The target was a lipoprotein from an unclassified Flavobacterium, possibly just one domain of it: MIKKSILFSLITISFLSCERECKLVPIPSNIFQLENLKKEYVFYSNIETISAKIIDRYEYYEKTSFKSPTNIRDCEHYKSYELDFKGEKILVSVRKYVSDSLELDVLAFGNCINLPSEKKIPEKELLLHKLYTFERDSDCDSSNSIIKKVILKGYLITSITTSENKTWIAK

The starting design was a minibinder of 78 residues: DEIAEIVADLEKSATTASQRELLDAIERNAQAGNYGEAFDTLREFKDAISGSSSAKSRYNRGYNQLRILKIRYRGRQQ

A model of the two together, with the target as the first chain:
């Protein structure tokens, strides 16, 4: 009885695991380390300062829709974090794209998001801490977000411009 | 319920029963964690509604919000 129970449990576990098997395609660890994010970041505009909190950090693998020649799908790596800036949530996401490319995205701007918002970039470019600009849709009539522009240095938010054209810089 | 709020806002752009059925499907799939199907249905909804400025704005907001919920959902499972 105990041996049958163990065998049944192992078969059940194997069946569930088999449906989730995929080839892991990781973001190289030297490119983006979620563990290095602080709990808070201080932003300055002239003499004013505010503290913006990292609300959460997300990391997962997701099966791609693309089929491989071997019928084994890739599981692409996603790393994201969410910053609370003046009551607004800004989500930064990095996705491993095929080959040596990444998708870099900022989910913000509410009803004025400019779609498609993601940028496809070479992995090596992110290591250079290059600046990436994300702006609200210029054709948007009215915004329900105070945020007009977000600039990343690499994957880190370094500048936020609000609807009052006030620019806040991370230190 | 954040998914219900997203769908309720999108419903302001719906003028036909067929369009509201698409919204019901989006809500059911997103609630079940089937975000791939929810996004496929959301694209179908976009193609079925008017191209007015207000409808485009609601779609972009709903799309943005749903992507955020997907990321949170997937991240919490891992």
């Amino acid at each position: 009885m105990i041996k049958k129970s163990i065998l049944f449990s192992l078969i059940t576990i194997s069946f569930l695991s088999c449906e989730r098997e995929c080839k892991l395609v990781p973001i190289p660890s030297n490119i983006f380390q979620l563990e290095n994010l602080k709990k808070e970041y201080v932003f300055y505009s002239n003499i004013e300062t505010i503290s913006a909190k990292i609300i959460d950090r997300y990391e997962y693998y997701e099966k791609t829709s693309f089929k491989s020649p071997t019928n084994i799908r890739d599981c692409e790596h996603y790393k994201s974090y969410e910053l609370d800036f003046k009551g607004e949530k800004i989500l930064v996401s990095v996705r491993k794209y095929v080959s040596d490319s990444l998708e870099l995205d900022v989910l913000a701007f509410g009803n004025c998001i400019n779609l498609p918002s993601e940028k496809k970039i070479p992995e090596k470019e992110l290591l250079l801490h290059k600046l990436y600009t994300f702006e609200r849709d210029s054709d948007c009539d009215s915004s329900n977000s105070i945020i007009k522009k977000v600039i990343l240095k690499g994957y880190l938010i370094t500048s936020i411009t609000t609807s009052e054209n006030k620019t806040w810089i991370a230190k | 319920d954040e998914i219900a709020e997203i769908v309720a806002d999108l419903e302001k752009s719906a003028t036909t029963a067929s369009q509201r059925e698409l919204l019901d499907a989006i809500e059911r799939n997103a609630q079940a964690g089937n975000y791939g199907e929810a996004f496929d249905t959301l694209r179908e909804f976009k193609d079925a509604i008017s191209g007015s400025s207000s409808a485009k704005s609601r779609y972009n907001r709903g799309y943005n919000q749903l992507r955020i919920l997907k990321i949170r959902y997937r991240g919490r499972q891992q």

The site lay across several target strands and their neighboring loops, and the binder met it mainly with its fourth helix. Binder Asn60, Tyr63 and Asn64 lay against a target loop carrying Ile113 and Leu115. Further along, binder Ile68 and Ile71 covered a patch formed by target Tyr58, Tyr60, Leu91 and Leu107. Around them, binder Arg67, Lys70 and Arg72 formed salt bridges with target Asp105, Glu62 and Glu82, respectively.

All structures and outcomes here were computed rather than measured, with each change judged by how a predictive model rated the interface. Every variant was built on and compared with the best design so far, called the reference.

The first variant, I71F, ranked far worse than the starting design. Binder Ile71 had rested on target Tyr58, Tyr60 and Leu91. The phenylalanine left Tyr58 and reached target Tyr78, Ser80, Ser93 and Leu107. Touching more residues need not mean fitting better, and the rigid ring may have been the wrong shape for this patch.

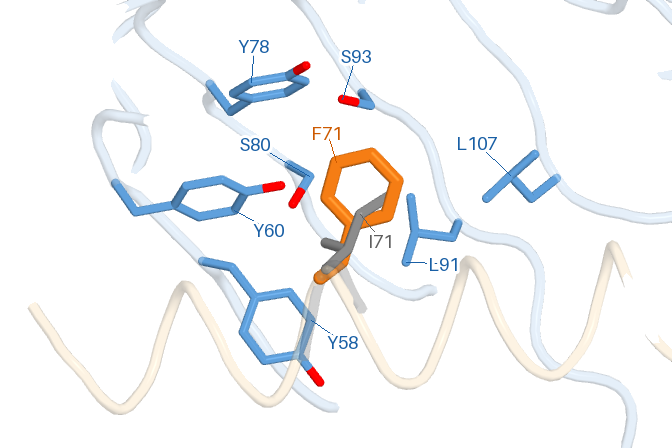
I71F near target Tyr58, Tyr60, Tyr78 and Leu91, with the old side chain in gray, the new one in orange and target residues in blue. These views use one predicted model apiece and draw its polar contacts as dashes; the description keeps to bonds found in a majority of the models.

I71R was strongly disfavored by the calculation. The arginine hydrogen-bonded to target Ser93 and lay against Tyr60 and Leu107, but it gave up Tyr58 and Leu91, and binder Ile68 also lost Leu91. A hydrogen bond was probably poor compensation for placing a charge on a largely nonpolar surface.

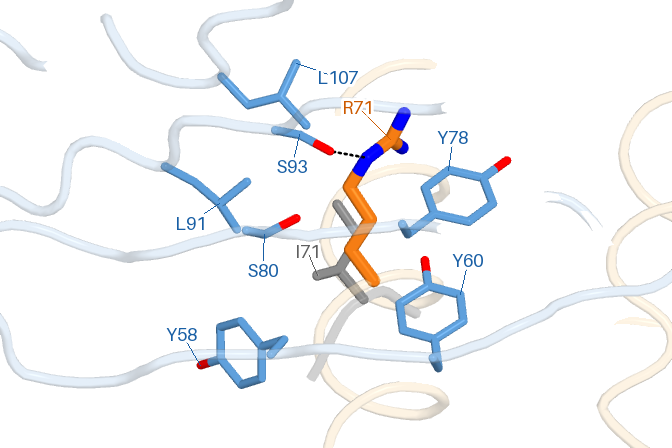
I71R with target Tyr58, Tyr60, Leu91, Ser93 and Leu107.

R67Q and R72G together came out far behind in the prediction. The model could no longer place the binder with confidence. The changes removed the salt bridges to target Asp105 and Glu82, along with packing on target Leu107 and Tyr58, and glycine also tends to destabilize a helix. Either change could have been responsible.

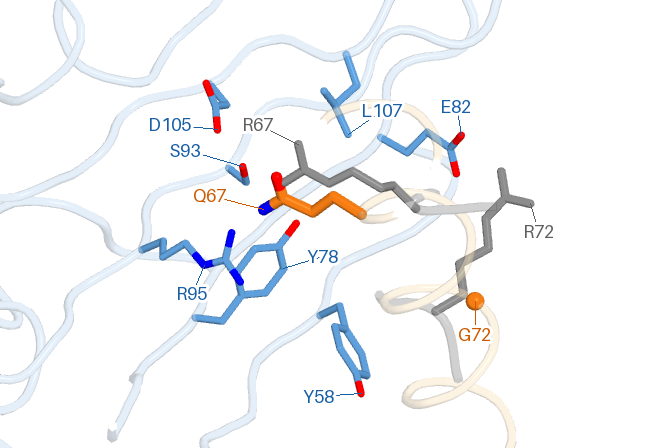
R67Q and R72G with target Tyr58, Glu82, Asp105 and Leu107.

The pair R28A and R74Y ranked about level with the reference and was not kept. Binder position 28, on the second helix, had no lasting target contact in either form. Tyrosine at 74 preserved the arginine's packing on target Tyr60 and added Glu62, suggesting that a ring could serve there too.

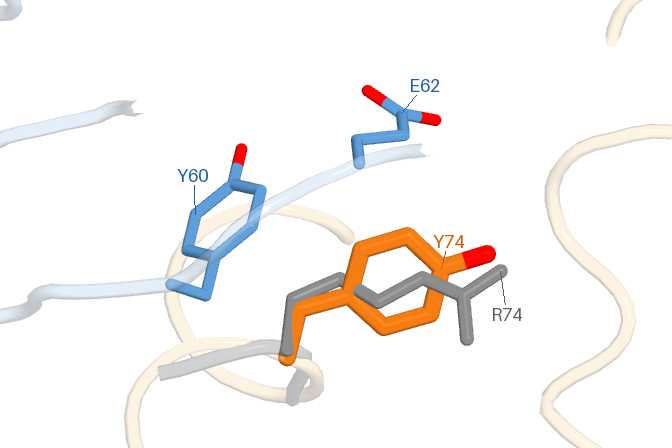
R74Y with target Tyr60 and Glu62.

K70R made essentially no difference in silico and was set aside. Binder Lys70 had paired with target Glu62, whereas the arginine only grazed target Tyr78, and binder Arg74 moved against Glu62. That particular salt bridge therefore seemed dispensable.

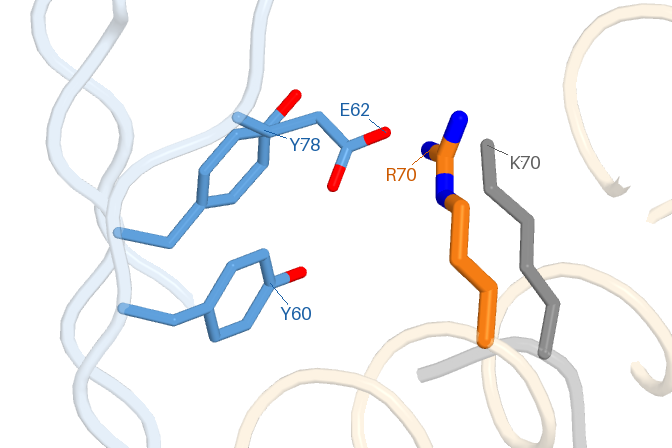
K70R with target Tyr60, Glu62 and Tyr78.

N64Q outperformed the starting design in silico and became the reference. Binder Asn64 had hydrogen-bonded to the backbone of target Ala108 and touched Ile113. Glutamine gave up that bond but lay against both Ile113 and Leu107. Its extra methylene plausibly let it span these nonpolar side chains while keeping a polar tip.

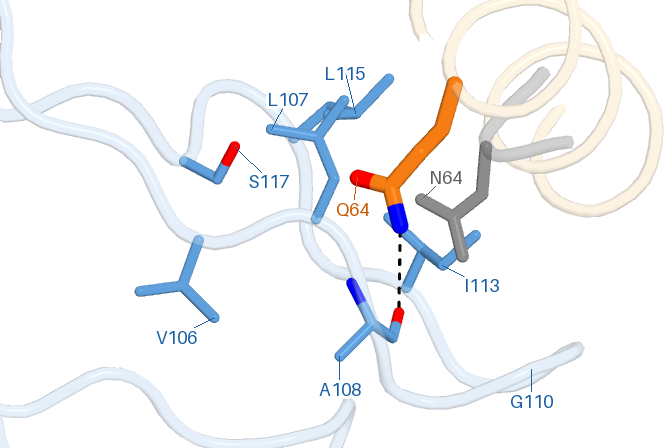
N64Q with target Leu107, Ala108 and Ile113.

Combining R58K with the reversal Q64N was computed to be unfavorable. Binder position 58 made no persistent contact with either side chain. The restored asparagine bonded to the backbone of target Asn111 and Ile113 but lost Leu107, and binder Asn60 lost its own bond to Ile113. R58K could not be cleared of blame, but the result agreed with a preference for glutamine at 64.

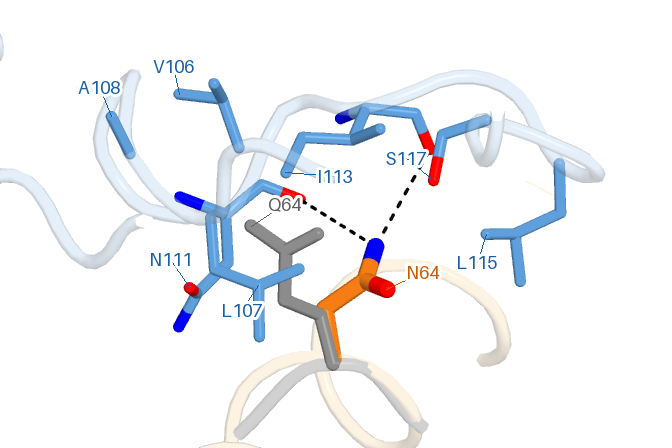
Q64N with target Leu107, Asn111 and Ile113.

Next, Q65N ranked worse. Neither residue at this position on the binder's fourth helix held a steady contact, so the interface did not explain the result. Asparagine's weaker tendency to form helices was one possible cause.

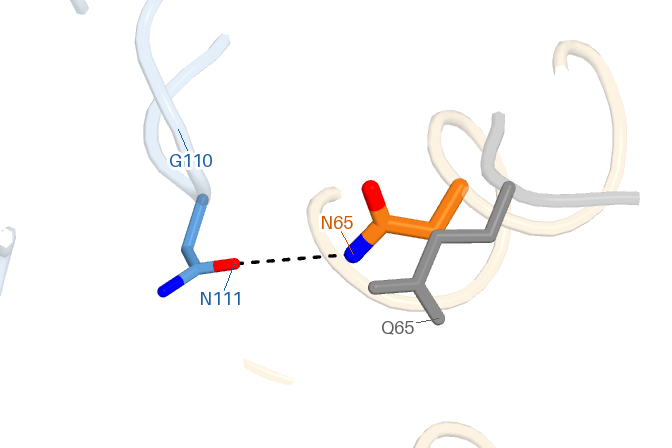
Q65N with target Gly110 and Asn111.

A variant carrying N60H and R72M underperformed by a wide margin in silico, and no reliable binding arrangement emerged. In the reference, binder Asn60 had bonded to the backbone of target Ile113 and touched Leu115, while binder Arg72 had engaged target Tyr58 and Glu82. Since widely separated parts of the interface changed at once, the loss could not be assigned to either.

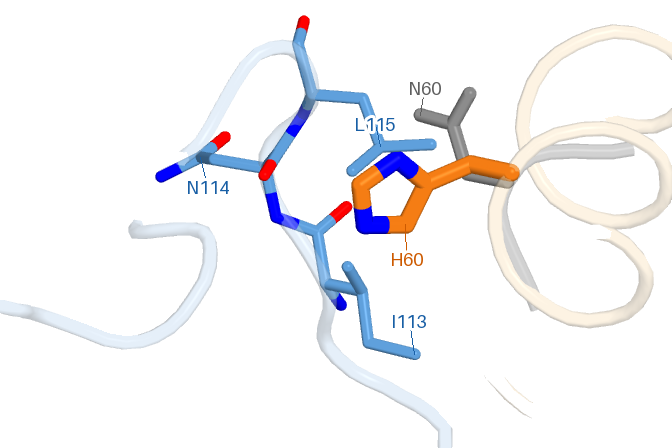
N60H, with the variant laid onto the earlier design's pose, beside target Ile113, Asn114 and Leu115.

The calculation heavily disfavored R76M. In the reference, binder Arg76, near the end of the fourth helix, formed a salt bridge with target Asp56 and lay against Tyr58. Methionine kept neither contact, and a new bond from binder Gln78 to the backbone of target Tyr61 did not make up for them. Arginine's reach and charge probably helped secure this end of the helix.

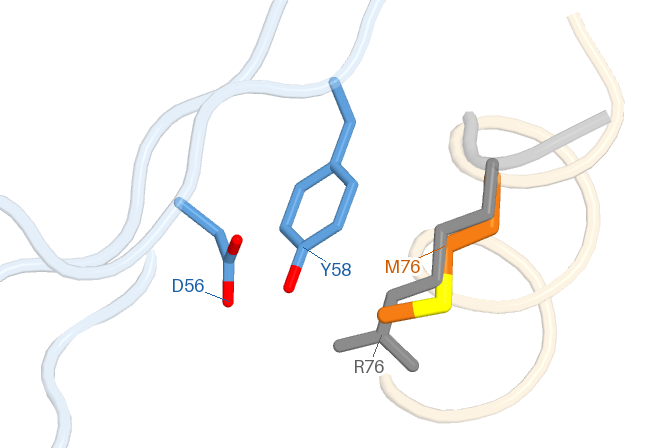
R76M with target Asp56 and Tyr58.

I71V came out behind in the prediction. Valine touched the same target residues as isoleucine, namely Tyr58, Tyr60 and Leu91, so the pattern of contacts offered no explanation. With one carbon fewer, it may simply have filled the space less completely.

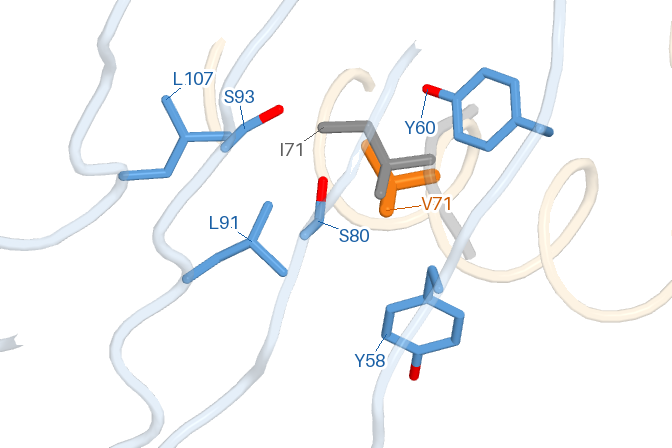
I71V with target Tyr58, Tyr60 and Leu91.

Q64T with R67P ranked below the reference. Threonine traded packing on target Leu107 and Ile113 for a bond to the backbone of Gly110, while proline kept Leu107 but lost the salt bridge to target Asp105. The binder shifted, making new contacts with target Glu118 and Asp137 as its Asn60 left the loop and its Ile71 left target Tyr60. Proline may have distorted the helix, although its effect was not isolated.

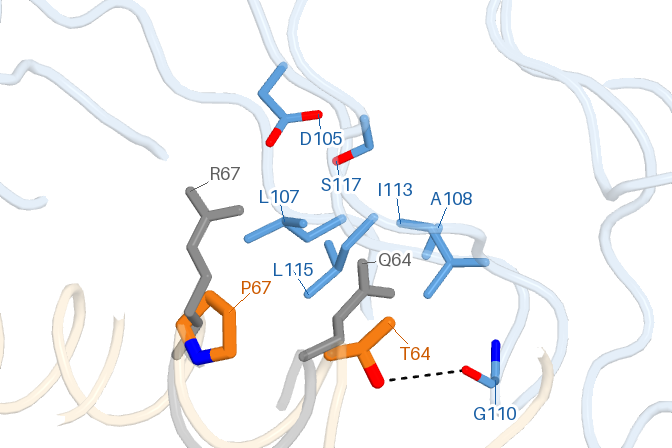
Q64T and R67P with target Asp105, Leu107, Gly110 and Ile113.

D40S, on the binder's third helix, was computed to be unfavorable. The aspartate had only brushed target Ser65 and Lys67, and serine made no stable contact. Such faint contacts explained little, though a negative charge near the lysine might have helped.

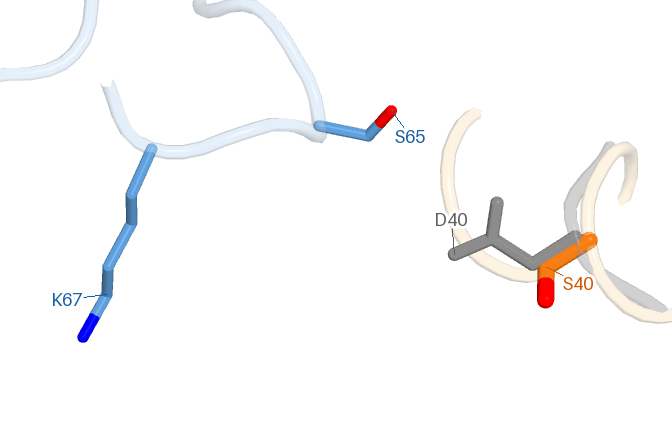
D40S with target Ser65 and Lys67.

I71S and G75I together fell far behind in the prediction, which gave no dependable placement of the binder. Serine removed most of the nonpolar side chain at 71. Isoleucine added bulk where binder Gly75 had skimmed target Tyr58, Glu59 and Tyr60. Lost packing, crowding or both could have been the cause.

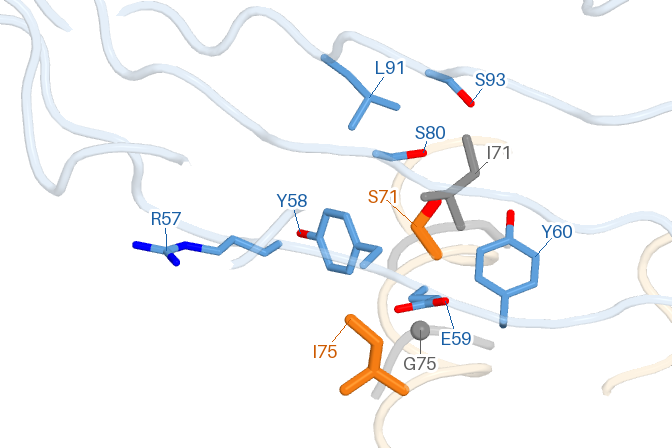
I71S and G75I with target Tyr58, Glu59, Tyr60 and Leu91.

The charge reversal R43E ranked about the same as the reference and was not carried forward. Neither side chain at this third-helix position engaged the target consistently. Elsewhere, binder Gln65 gained contact with target Asn111, while binder Arg74 lost a salt bridge to target Glu62.

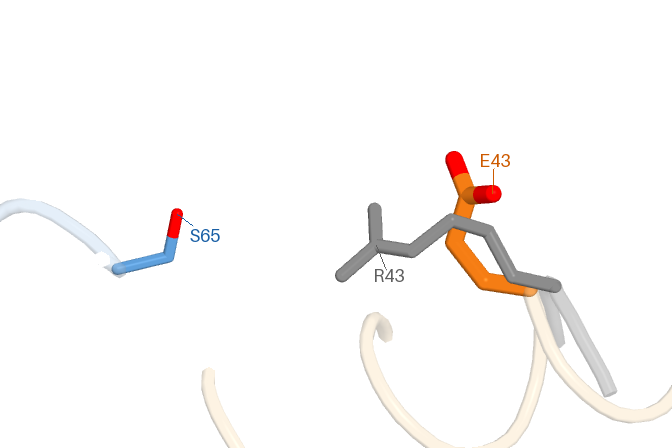
R43E with target Ser65.

S57L paired with N60Y was strongly disfavored by the calculation. Binder position 57 stayed clear of the target. The new tyrosine at 60 merely grazed target Ile113 and Asn114, losing the asparagine's backbone bond and its packing on Leu115. Binder Tyr63 also lost Leu115, and binder Ile71 lost target Tyr60. The ring may have been too large to sit against the loop, though S57L was not tested alone.

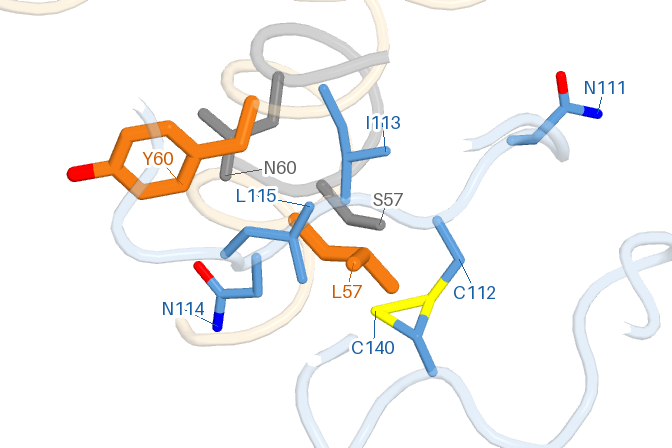
N60Y and S57L with target Ile113, Asn114 and Leu115.

I6T with R72I came out ahead in the prediction, and this variant became the reference. Position 6, on the binder's first helix, made no regular target contact before or after. Isoleucine at 72 kept the packing on target Tyr58, giving up the salt bridge to Glu82 but also removing a positive charge near target Lys89.

Other contacts rearranged as well. Binder Gly36 bonded through its backbone to target Asp74, binder Asp40 paired with target Arg73, and binder Lys70 switched from target Glu62 to Glu76. Binder Arg74 also lost Glu62, and binder Ile71 left target Tyr60. A compact nonpolar residue at 72 may have allowed this new seating, but I6T could have contributed. The earlier variants with glycine or methionine at 72 had carried other interface changes, so they did not show that arginine was required.

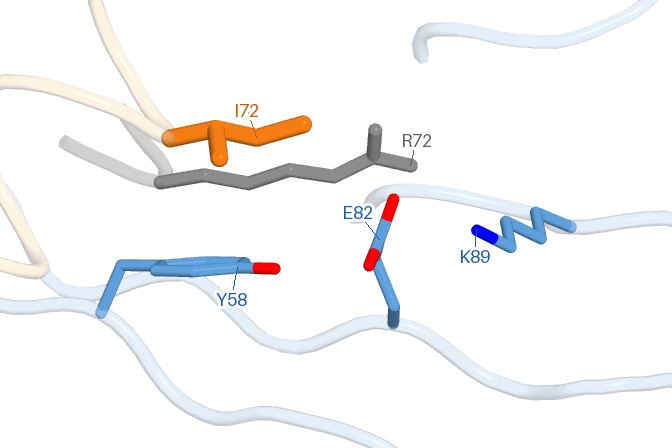
R72I with target Tyr58, Glu82 and Lys89.

Q65M ranked far worse than this reference. Binder Gln65 had by then formed a hydrogen bond to target Asn111, which methionine could not replace, and the new side chain settled on target Phe109 instead. The binder shifted, and its Gly36, Arg61 and Gln64 lost contacts with target Asp74, Ser142 and Asn111, respectively. The nonpolar side chain may have drawn the helix out of position.

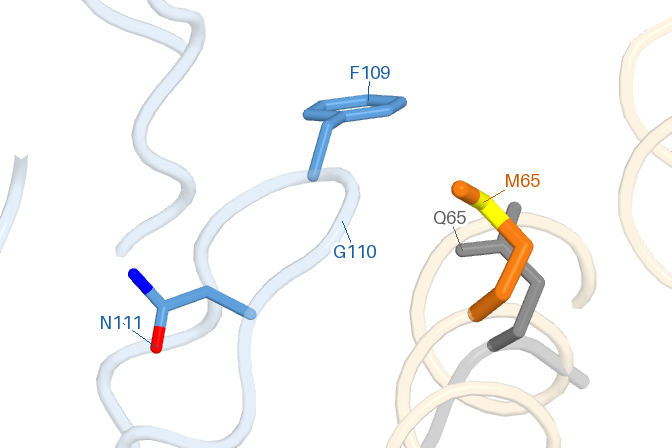
Q65M with target Phe109, Gly110 and Asn111.

The best design overall carried I6T, N64Q and R72I, and it ranked far better than the start, with a confidently predicted interface: DEIAETVADLEKSATTASQRELLDAIERNAQAGNYGEAFDTLREFKDAISGSSSAKSRYNRGYQQLRILKIIYRGRQQ

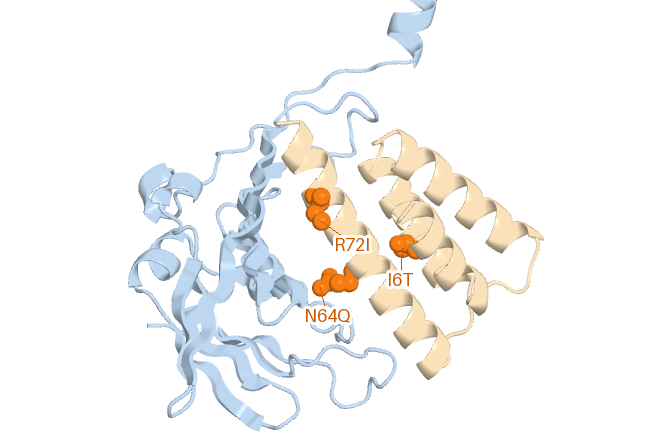
The whole final complex, with the target in pale blue, the binder in pale orange and the side chains that differ from the start as orange spheres.

For this target, the predictions favored a helix that laid medium-sized nonpolar side chains across the strands. Binder Ile68 and Ile71 covered target Leu91 and Leu107, while binder Ile71 and Ile72 met target Tyr58. Position 71 was particularly selective, with isoleucine preferred to a smaller, aromatic or charged residue. Beside the target loop, the calculations favored glutamine at 64, reaching Leu107 and Ile113, and glutamine at 65, bonding to Asn111.

At the margins, the predictions favored keeping binder Arg76 by target Tyr58 and binder Asp40 near the target's basic loop residues. They also supported Asn60 against target Leu115, Arg67 against target Asp105 and a small residue at 75, though only through combined changes. Positions 43, 70 and 74 tolerated the substitutions tried. The changes to avoid, by these calculations, were reshaping Ile71, shortening either glutamine, replacing Gln65 or Arg76 with methionine, and probably placing a ring at 60 or a proline within the binding helix.